Scientist: The target, a lipocalin-like protein from Flavobacteriaceae, is MKKFILFFAISLTILSCNSDDDAISNETTVVGSWKLIEVYLDPGDGSGDFEPVTSEKIVEFRANGSVLSNGSICQPSPAIGESTSGTYSTEELIIVSEDCVDTELDIQYRLDGNNLILNYPCIEACSEKYVRL

The starting antibody Fv is VH: DVQLQESGPSLVKPSQTLSLTCSVTGDSVTSGFWSWIRKFPGNRLEYMGYVNKKGSAYYNPSLKSRISITRDTSKNQYYLDLNSVTTEDTATYYCANLRKGYWGQGTLVTVSA VL: DIVLTQSPATLSVTPGNSVSLSCRASQSVDIRLHWYQQKSHESPRLLIKAASVRESGIPSRFSGSGSGTDFTLSINSVETEDFGMYFCQQKYNLPLTFGGGTKLEIK

Backbone model:
């Protein structure tokens, strides 16, 4: 009995690996829930640093482009209780929210290793660092 | 189908107050940031300020407190008042929502004796 | 205030050729630099946001590049409808500021 080996099935799997996985992976990389672990505030003298905080503040990036939090996405704060929401852009790396009423400037986000960094439009540098849940 | 339309005088005398209205249709002035921008002769653009969804305003420091931006939510309008104008305030004035990409067509205001 | 300096002030080009317009910021604005087109008697039209992201409906012959202080708007194969004024605008700090503009005109 001779075994027949079909070579054409293997080539189809290679083509699927070159498709939209990288683009979907970028969106799903920020997608998820993030817990606040550190806050960066500069008191005005250039001495700012990330400092640990104990907080239950969570920011959720959804695949549909929405961002939700049980705290503020408008300023660096460990406080929770007043929920905020907005949208995000993977091209501009920003969060936009109608709950943020004090400035026309956008909140910037980036991934830094296993952390999410939110940079707020402050006169001095002010940021939050999150870990994935 | 959002439209912004500037209205007001085309001629204002020096030392008077320039007052303009932006009428907004298709969106609410309580949603987002509603700005005034002007373009001088010679094509220089100046961002003048905005009113936010709470009715609070930001003003460009260059206008030295001569400016007021206010709104009327019942009319869905917002306003520019520029006090003590001089001929250097001659410009085309635009109302805009920069975040949403809305611009009015602009209105030329000439400040002249 | 962040000063944006555009060059050249005027750029004459034959349709079909490619051009580059420069915008330089007095301090870093990261990628918070936008490009507007304004044709005669029209309102400004957003072309490029965040240095390199084309606004919806903008032809692919327009592209933007740069970060920090040095930015470029490129128009590949200029068309007759492209003549007019081009402004850069920063959204890094208030007040928002615009460049002095580049006039693109037919050679």
């Amino acid at each position: 009995m001779k075994k027949f080996i079909l070579f054409f099935a293997i080539s189809l799997t290679i083509l699927s690996c070159n498709s939209d996985d990288d683009a979907i992976s970028n969106e799903t990389t920020v997608v998820g829930s993030w817990k606040l672990i550190e806050v960066y505030l500069d008191p005005g003298d250039g001495s700012g640093d990330f400092e640990p905080v104990t907080s239950e503040k969570i920011v959720e990036f959804r695949a549909n482009g929405s961002v939700l939090s049980n705290g503020s996405i408008c300023q660096p704060s460990p406080a929770i209780g007043e929920s905020t929401s907005g949208t995000y852009s993977t091209e501009e790396l920003i969060i936009v929210s109608e709950d943020c009423v004090d400035t026309e400037l956008d909140i910037q986000y980036r991934l830094d290793g296993n952390n999410l960094i939110l940079n707020y439009p402050c006169i001095e540098a002010c940021s939050e660092k999150y870990v994935r849940l | 189908d959002v439209q912004l339309q500037e209205s007001g005088p085309s001629l204002v005398k020096p030392s008077q107050t320039l007052s303009l209205t932006c009428s907004v249709t298709g969106d609410s002035v309580t949603s987002g940031f509603w700005s005034w921008i002007r373009k001088f002769p010679g094509n220089r653009l100046e961002y003048m300020g905005y009113v936010n969804k709470k009715g609070s305003a930001y003003y460009n420091p260059s206008l030295k407190s001569r400016i007021s931006i206010t709104r009327d939510t019942s009319k869905n309008q917002y306003y520019l008042d520029l006090n003590s104008v001089t001929t250097e305030d001659t410009a085309t004035y635009y109302c805009a929502n920069l975040r949403k990409g809305y611009w009015g067509q602009g209105t030329l205001v000439t400040v002249s004796a | 205030d962040i000063v944006l300096t555009q060059s050249p002030a005027t750029l004459s080009v034959t349709p079909g050729n490619s051009v580059s317009l420069s915008c330089r910021a007095s301090q870093s604005v990261d990628i918070r630099l936008h490009w507007y087109q304004q044709k005669s008697h029209e309102s400004p039209r957003l072309l490029i946001k965040a240095a390199s992201v084309r606004e919806s409906g903008i032809p692919s012959r327009f592209s933007g590049s740069g970060s920090g202080t040095d930015f470029t708007l490129s128009i590949n194969s200029v068309e007759t409808e492209d003549f007019g004024m081009y402004f850069c605008q920063q959204k890094y700090n208030l007040p928002l500021t615009f460049g002095g503009g580049t006039k693109l005109e037919i050679k």

Where do they meet?

Colleague: On an acidic stretch of target loops and strands from Glu91 to Gln108. Numbering is sequential along each chain, and antibody residues are marked heavy or light. The structures are computed, so every effect on binding is a prediction, not a measurement.

Scientist: Does light Arg32Phe improve the fit?

Colleague: No, predicted binding is far worse. This CDR-L1 arginine hydrogen-bonds to the target's Glu92 backbone and rests against Gln108. Phenylalanine yields no reliable pose, perhaps because a rigid, nonpolar ring suits this polar spot poorly.

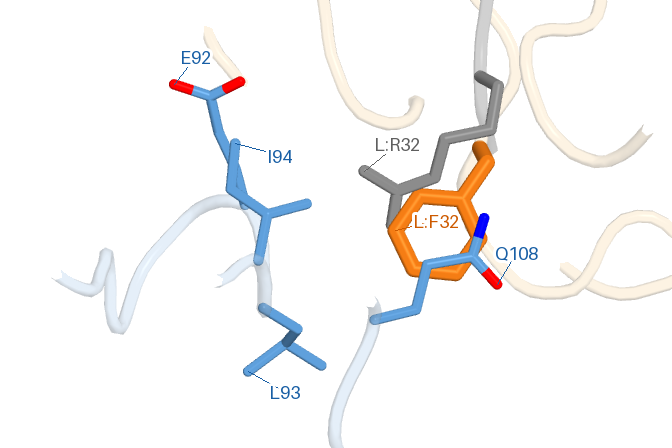
Light Arg32Phe near target Glu92, Leu93, Ile94 and Gln108, with the old side chain gray, the new one orange and target residues blue. Only one of the repeated predictions is pictured each time, with dashes for its possible hydrogen bonds; the text counts only contacts that most of the models share.

Scientist: Suppose light Tyr92Asn were present. Would this be a poorer binder?

Colleague: No, a better one in the prediction. The CDR-L3 tyrosine only grazes target Leu105, whereas asparagine hydrogen-bonds to Gln108. Light Ile31 and Arg32 also gain contacts, though heavy Lys53 stops packing against target Glu98. The smaller amide may let the light chain settle closer. This becomes the template, the design we build on.

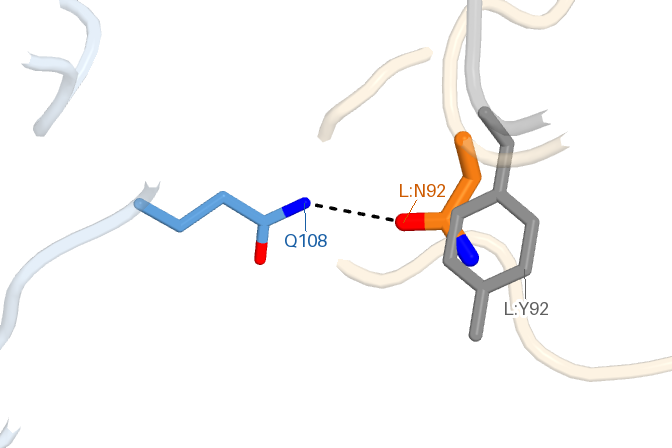
Light Tyr92Asn beside target Gln108.

Scientist: Rank light Arg32Gln against the template.

Colleague: The candidate is predicted to bind more strongly, and we keep it. Glutamine still lies against target Gln108 but gives up arginine's hydrogen bonds to it and to the Glu92 and Leu93 backbone. Those losses don't explain a gain, but the position apparently needs no positive charge.

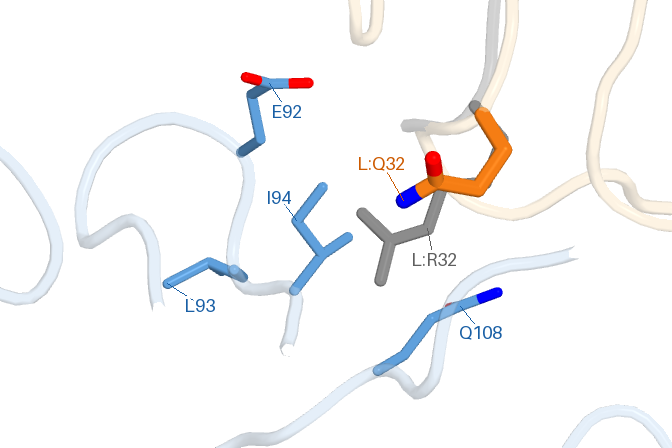
Light Arg32Gln with target Glu92, Leu93, Ile94 and Gln108.

Scientist: How does heavy Ser35Met look?

Colleague: Unremarkable, with predicted binding about the same. Both side chains merely brush target Glu104 from CDR-H1, so the extra length seems to buy nothing. Serine stays.

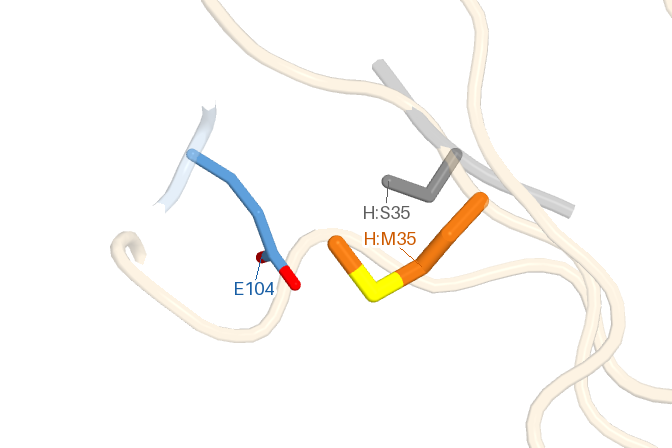
Heavy Ser35Met near target Glu104.

Scientist: Tell me plainly whether heavy Arg99Gly helps or harms.

Colleague: It harms predicted binding severely. This CDR-H3 arginine packs against target Val96, hydrogen-bonds to the Glu104 backbone and forms a salt bridge with Asp106. Glycine has no side chain to offer, and no convincing pose emerges.

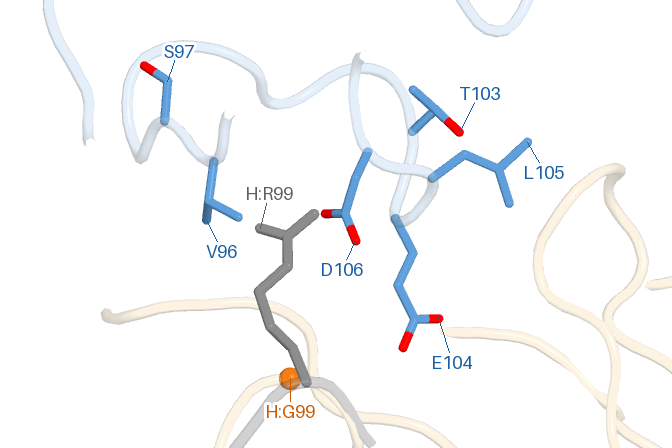
Heavy Arg99Gly laid onto the template's pose, with target Val96, Ser97 and Thr103 through Asp106.

Scientist: Does light Lys91Tyr make a better match?

Colleague: No, modeled binding falls sharply. From CDR-L3, the lysine lies against target Glu104 and pairs with Asp106. Tyrosine leaves the pose uncertain, plausibly because it brings bulk and no charge to these acids.

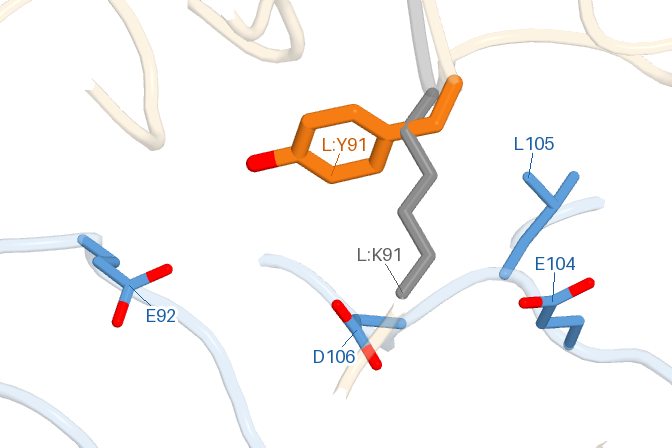
Light Lys91Tyr overlaid on the template's pose, with target Glu92, Glu104, Leu105 and Asp106.

Scientist: Would heavy Lys53Arg weaken the binder?

Colleague: No, it is predicted to be about as good as before. At this CDR-H2 position, both residues hydrogen-bond to the target's Glu98 backbone and touch Val101. The larger charged group adds no contact, and the template stands.

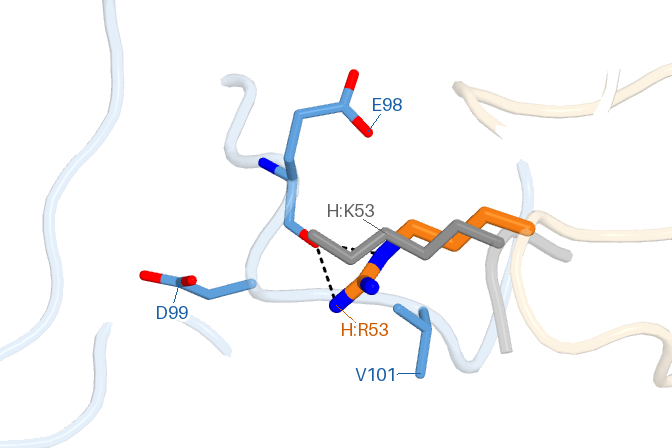
Heavy Lys53Arg with target Glu98, Asp99 and Val101.

Scientist: Which binds more strongly, heavy Leu98Lys or the template?

Colleague: The template, by prediction. Either residue at this CDR-H3 position scarcely reaches target Glu104. Heavy Asn52 and Lys54 actually gain contacts with Asp102, including a salt bridge, so the contacts don't account for the decline. Perhaps leucine supports the loop better.

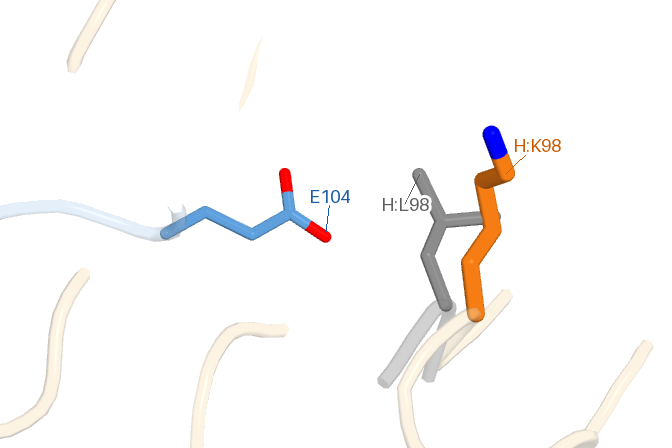
Heavy Leu98Lys near target Glu104.

Scientist: What is the outlook for heavy Lys53Pro?

Colleague: Promising: predicted binding improves. Proline keeps the packing against target Val101 but drops the hydrogen bond to Glu98, and heavy Tyr50 loses its bond to the Asp102 backbone. The ring may stiffen CDR-H2 in a useful shape, though the contacts can't show that. This is the new template.

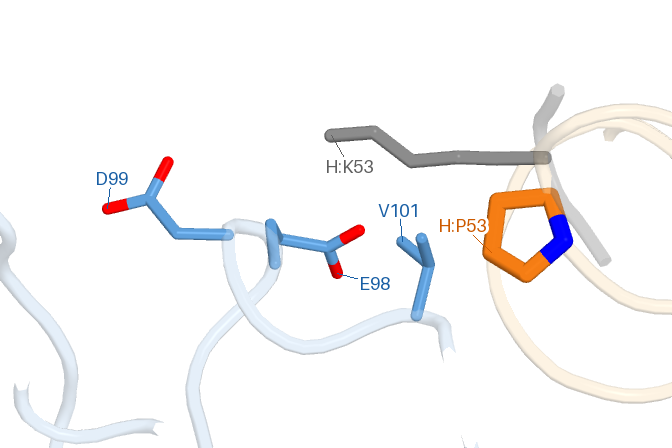
Heavy Lys53Pro with target Glu98, Asp99 and Val101.

Scientist: Does light Lys49Tyr help or harm?

Colleague: It harms, according to the prediction. This framework lysine both packs against target Glu92 and forms a salt bridge with it. Tyrosine preserves only the packing, which suggests the charge matters.

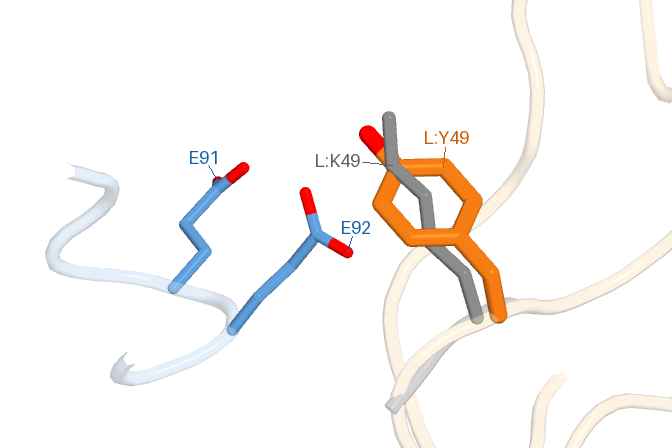
Light Lys49Tyr beside target Glu91 and Glu92.

Scientist: Does light Lys91Gln improve complementarity?

Colleague: No, expected binding is much worse, with no dependable pose. Glutamine is slender and polar but cannot make lysine's salt bridge to target Asp106. That points to lost charge, beyond any trouble with tyrosine's bulk.

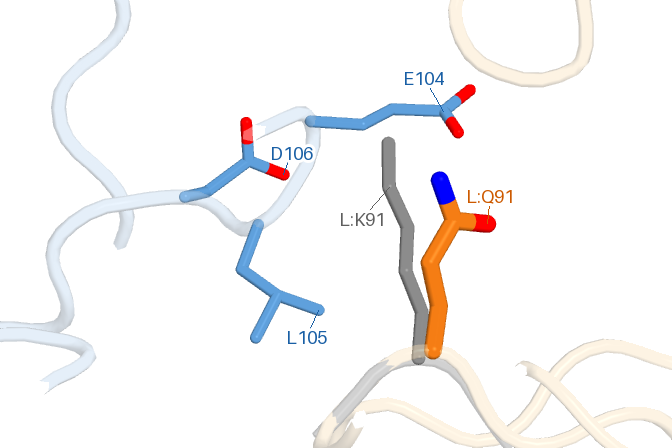
Light Lys91Gln placed on the template's pose, with target Glu104, Leu105 and Asp106.

Scientist: Suppose it were light Lys91Glu. A poorer binder?

Colleague: Yes, a far poorer one in the model, again without a settled pose. Glutamate would put a negative charge where lysine meets target Glu104 and Asp106, probably replacing attraction with repulsion.

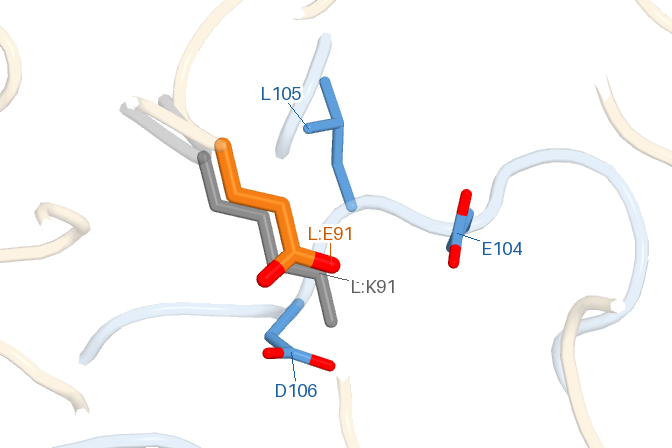
Light Lys91Glu superimposed on the template's pose, with target Glu104, Leu105 and Asp106.

Scientist: How does heavy Ser31Glu rank against the template?

Colleague: Their predicted binding looks equivalent. The CDR-H1 serine just skims target Glu98, and glutamate makes no lasting contact. An acid seems tolerable at this edge, but we don't carry it forward.

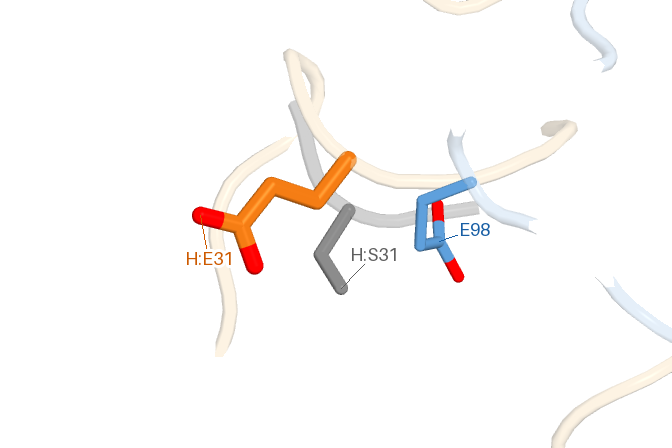
Heavy Ser31Glu near target Glu98.

Scientist: How does heavy Asn52Gln look for binding?

Colleague: Poor; predicted binding deteriorates greatly. Both amides hydrogen-bond from CDR-H2 to the target's Val101 backbone, so the contacts leave this unexplained. Glutamine's extra methylene may strain a closely spaced fit.

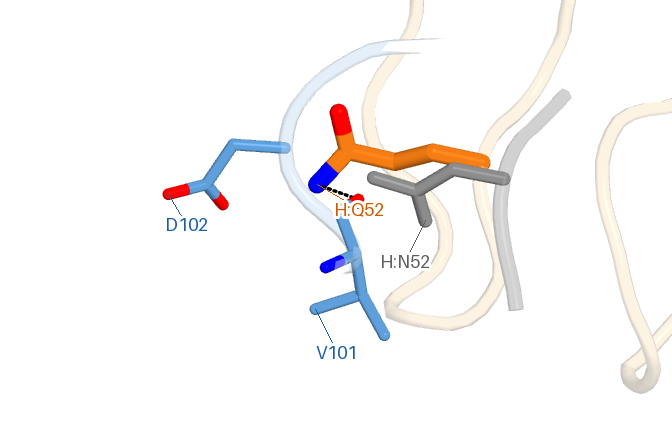
Heavy Asn52Gln with target Val101 and Asp102.

Scientist: Plainly, is heavy Arg99Asn a help or a harm?

Colleague: A harm to predicted binding. The antibody adopts a different pose, with asparagine hydrogen-bonding to target Thr90 in place of arginine's contacts with Val96, Glu104 and Asp106. Together with the glycine candidate, this suggests that arginine's reach and charge anchor the original pose.

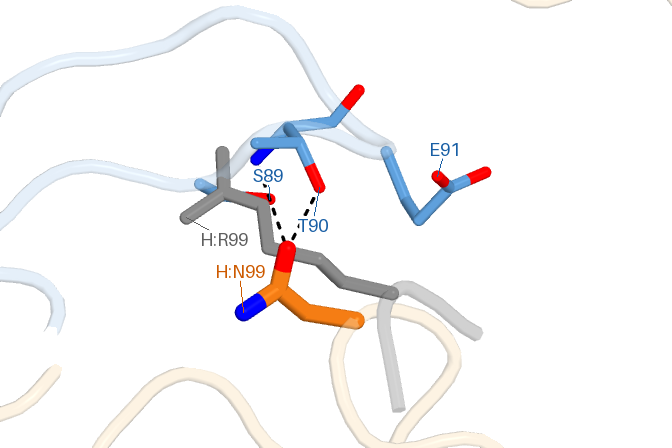
Heavy Arg99Asn with the old binder laid onto the new pose, showing target Ser89, Thr90 and Glu91.

Scientist: Does light Leu94Tyr improve the interface?

Colleague: No, computed binding worsens. Like leucine, tyrosine packs from CDR-L3 against target Leu105, and it adds a hydrogen bond to the Glu104 backbone. Heavy Arg99 gains packing on Glu104, while heavy Tyr50 trades its bond to that residue's backbone for one to Asp102. The larger ring may displace a better arrangement.

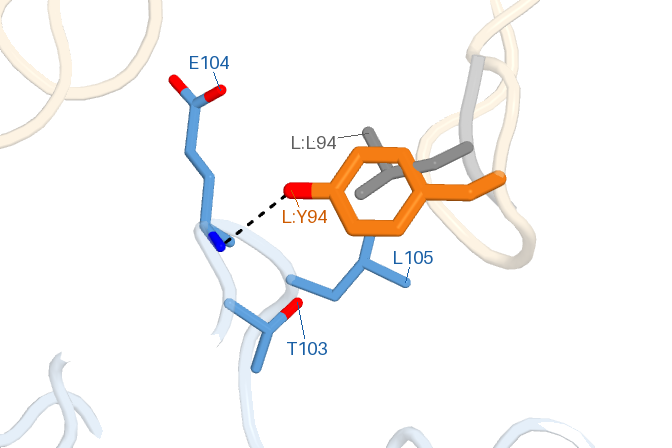
Light Leu94Tyr with target Thr103, Glu104 and Leu105.

Scientist: Would light Lys49Glu leave us with a poorer binder?

Colleague: Yes, a much poorer one by prediction, with no trustworthy pose. An acid replaces the lysine paired with target Glu92. Reversing the charge costs more than removing it with tyrosine, consistent with repulsion.

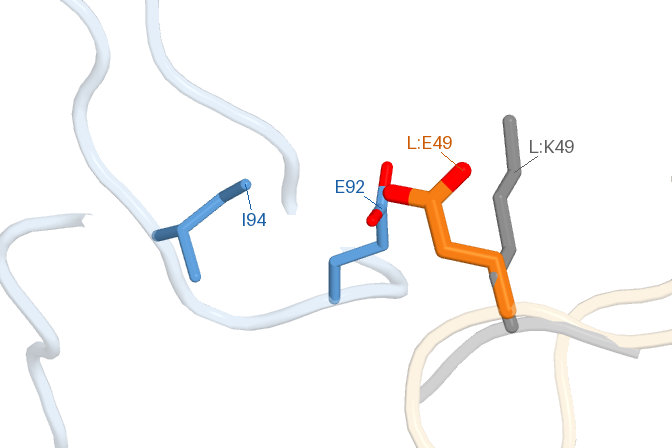
Light Lys49Glu laid onto the template's pose, with target Glu92 and Ile94.

Scientist: Which design comes out best overall?

Colleague: The one carrying light Tyr92Asn, light Arg32Gln and heavy Lys53Pro. It is predicted to bind far better than the start, with a confidently modeled interface. Its sequence is VH: DVQLQESGPSLVKPSQTLSLTCSVTGDSVTSGFWSWIRKFPGNRLEYMGYVNPKGSAYYNPSLKSRISITRDTSKNQYYLDLNSVTTEDTATYYCANLRKGYWGQGTLVTVSA VL: DIVLTQSPATLSVTPGNSVSLSCRASQSVDIQLHWYQQKSHESPRLLIKAASVRESGIPSRFSGSGSGTDFTLSINSVETEDFGMYFCQQKNNLPLTFGGGTKLEIK

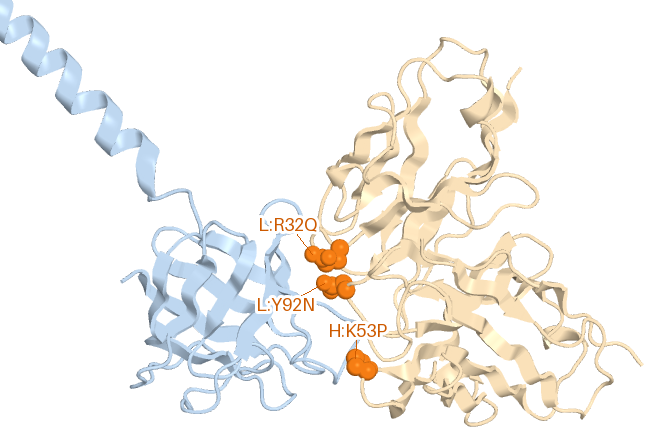
The final complex, with the target pale blue, the binder pale orange and substituted side chains as orange spheres.

Scientist: So what does this target want from a binder?

Colleague: The predictions favor positive charges placed directly against its acids: heavy Arg99 and light Lys91 at Asp106, and light Lys49 at Glu92. Around target Val101 to Glu104, the interface rests on the aromatic heavy Phe33, Tyr47 and Tyr50, whose replacement is untested, and on the short amide of heavy Asn52, with proline favored beside it. Target Gln108 suits the neutral amides of light Gln32 and Asn92, and Leu105 suits light Leu94.

The predictions argue against neutralizing or reversing those salt-bridging charges, lengthening heavy Asn52, or putting aromatic rings at light 32 or 94. Nor do they reward positive charge everywhere, as lysine at heavy 98 shows, and an added hydrogen bond alone is no assurance of a better design.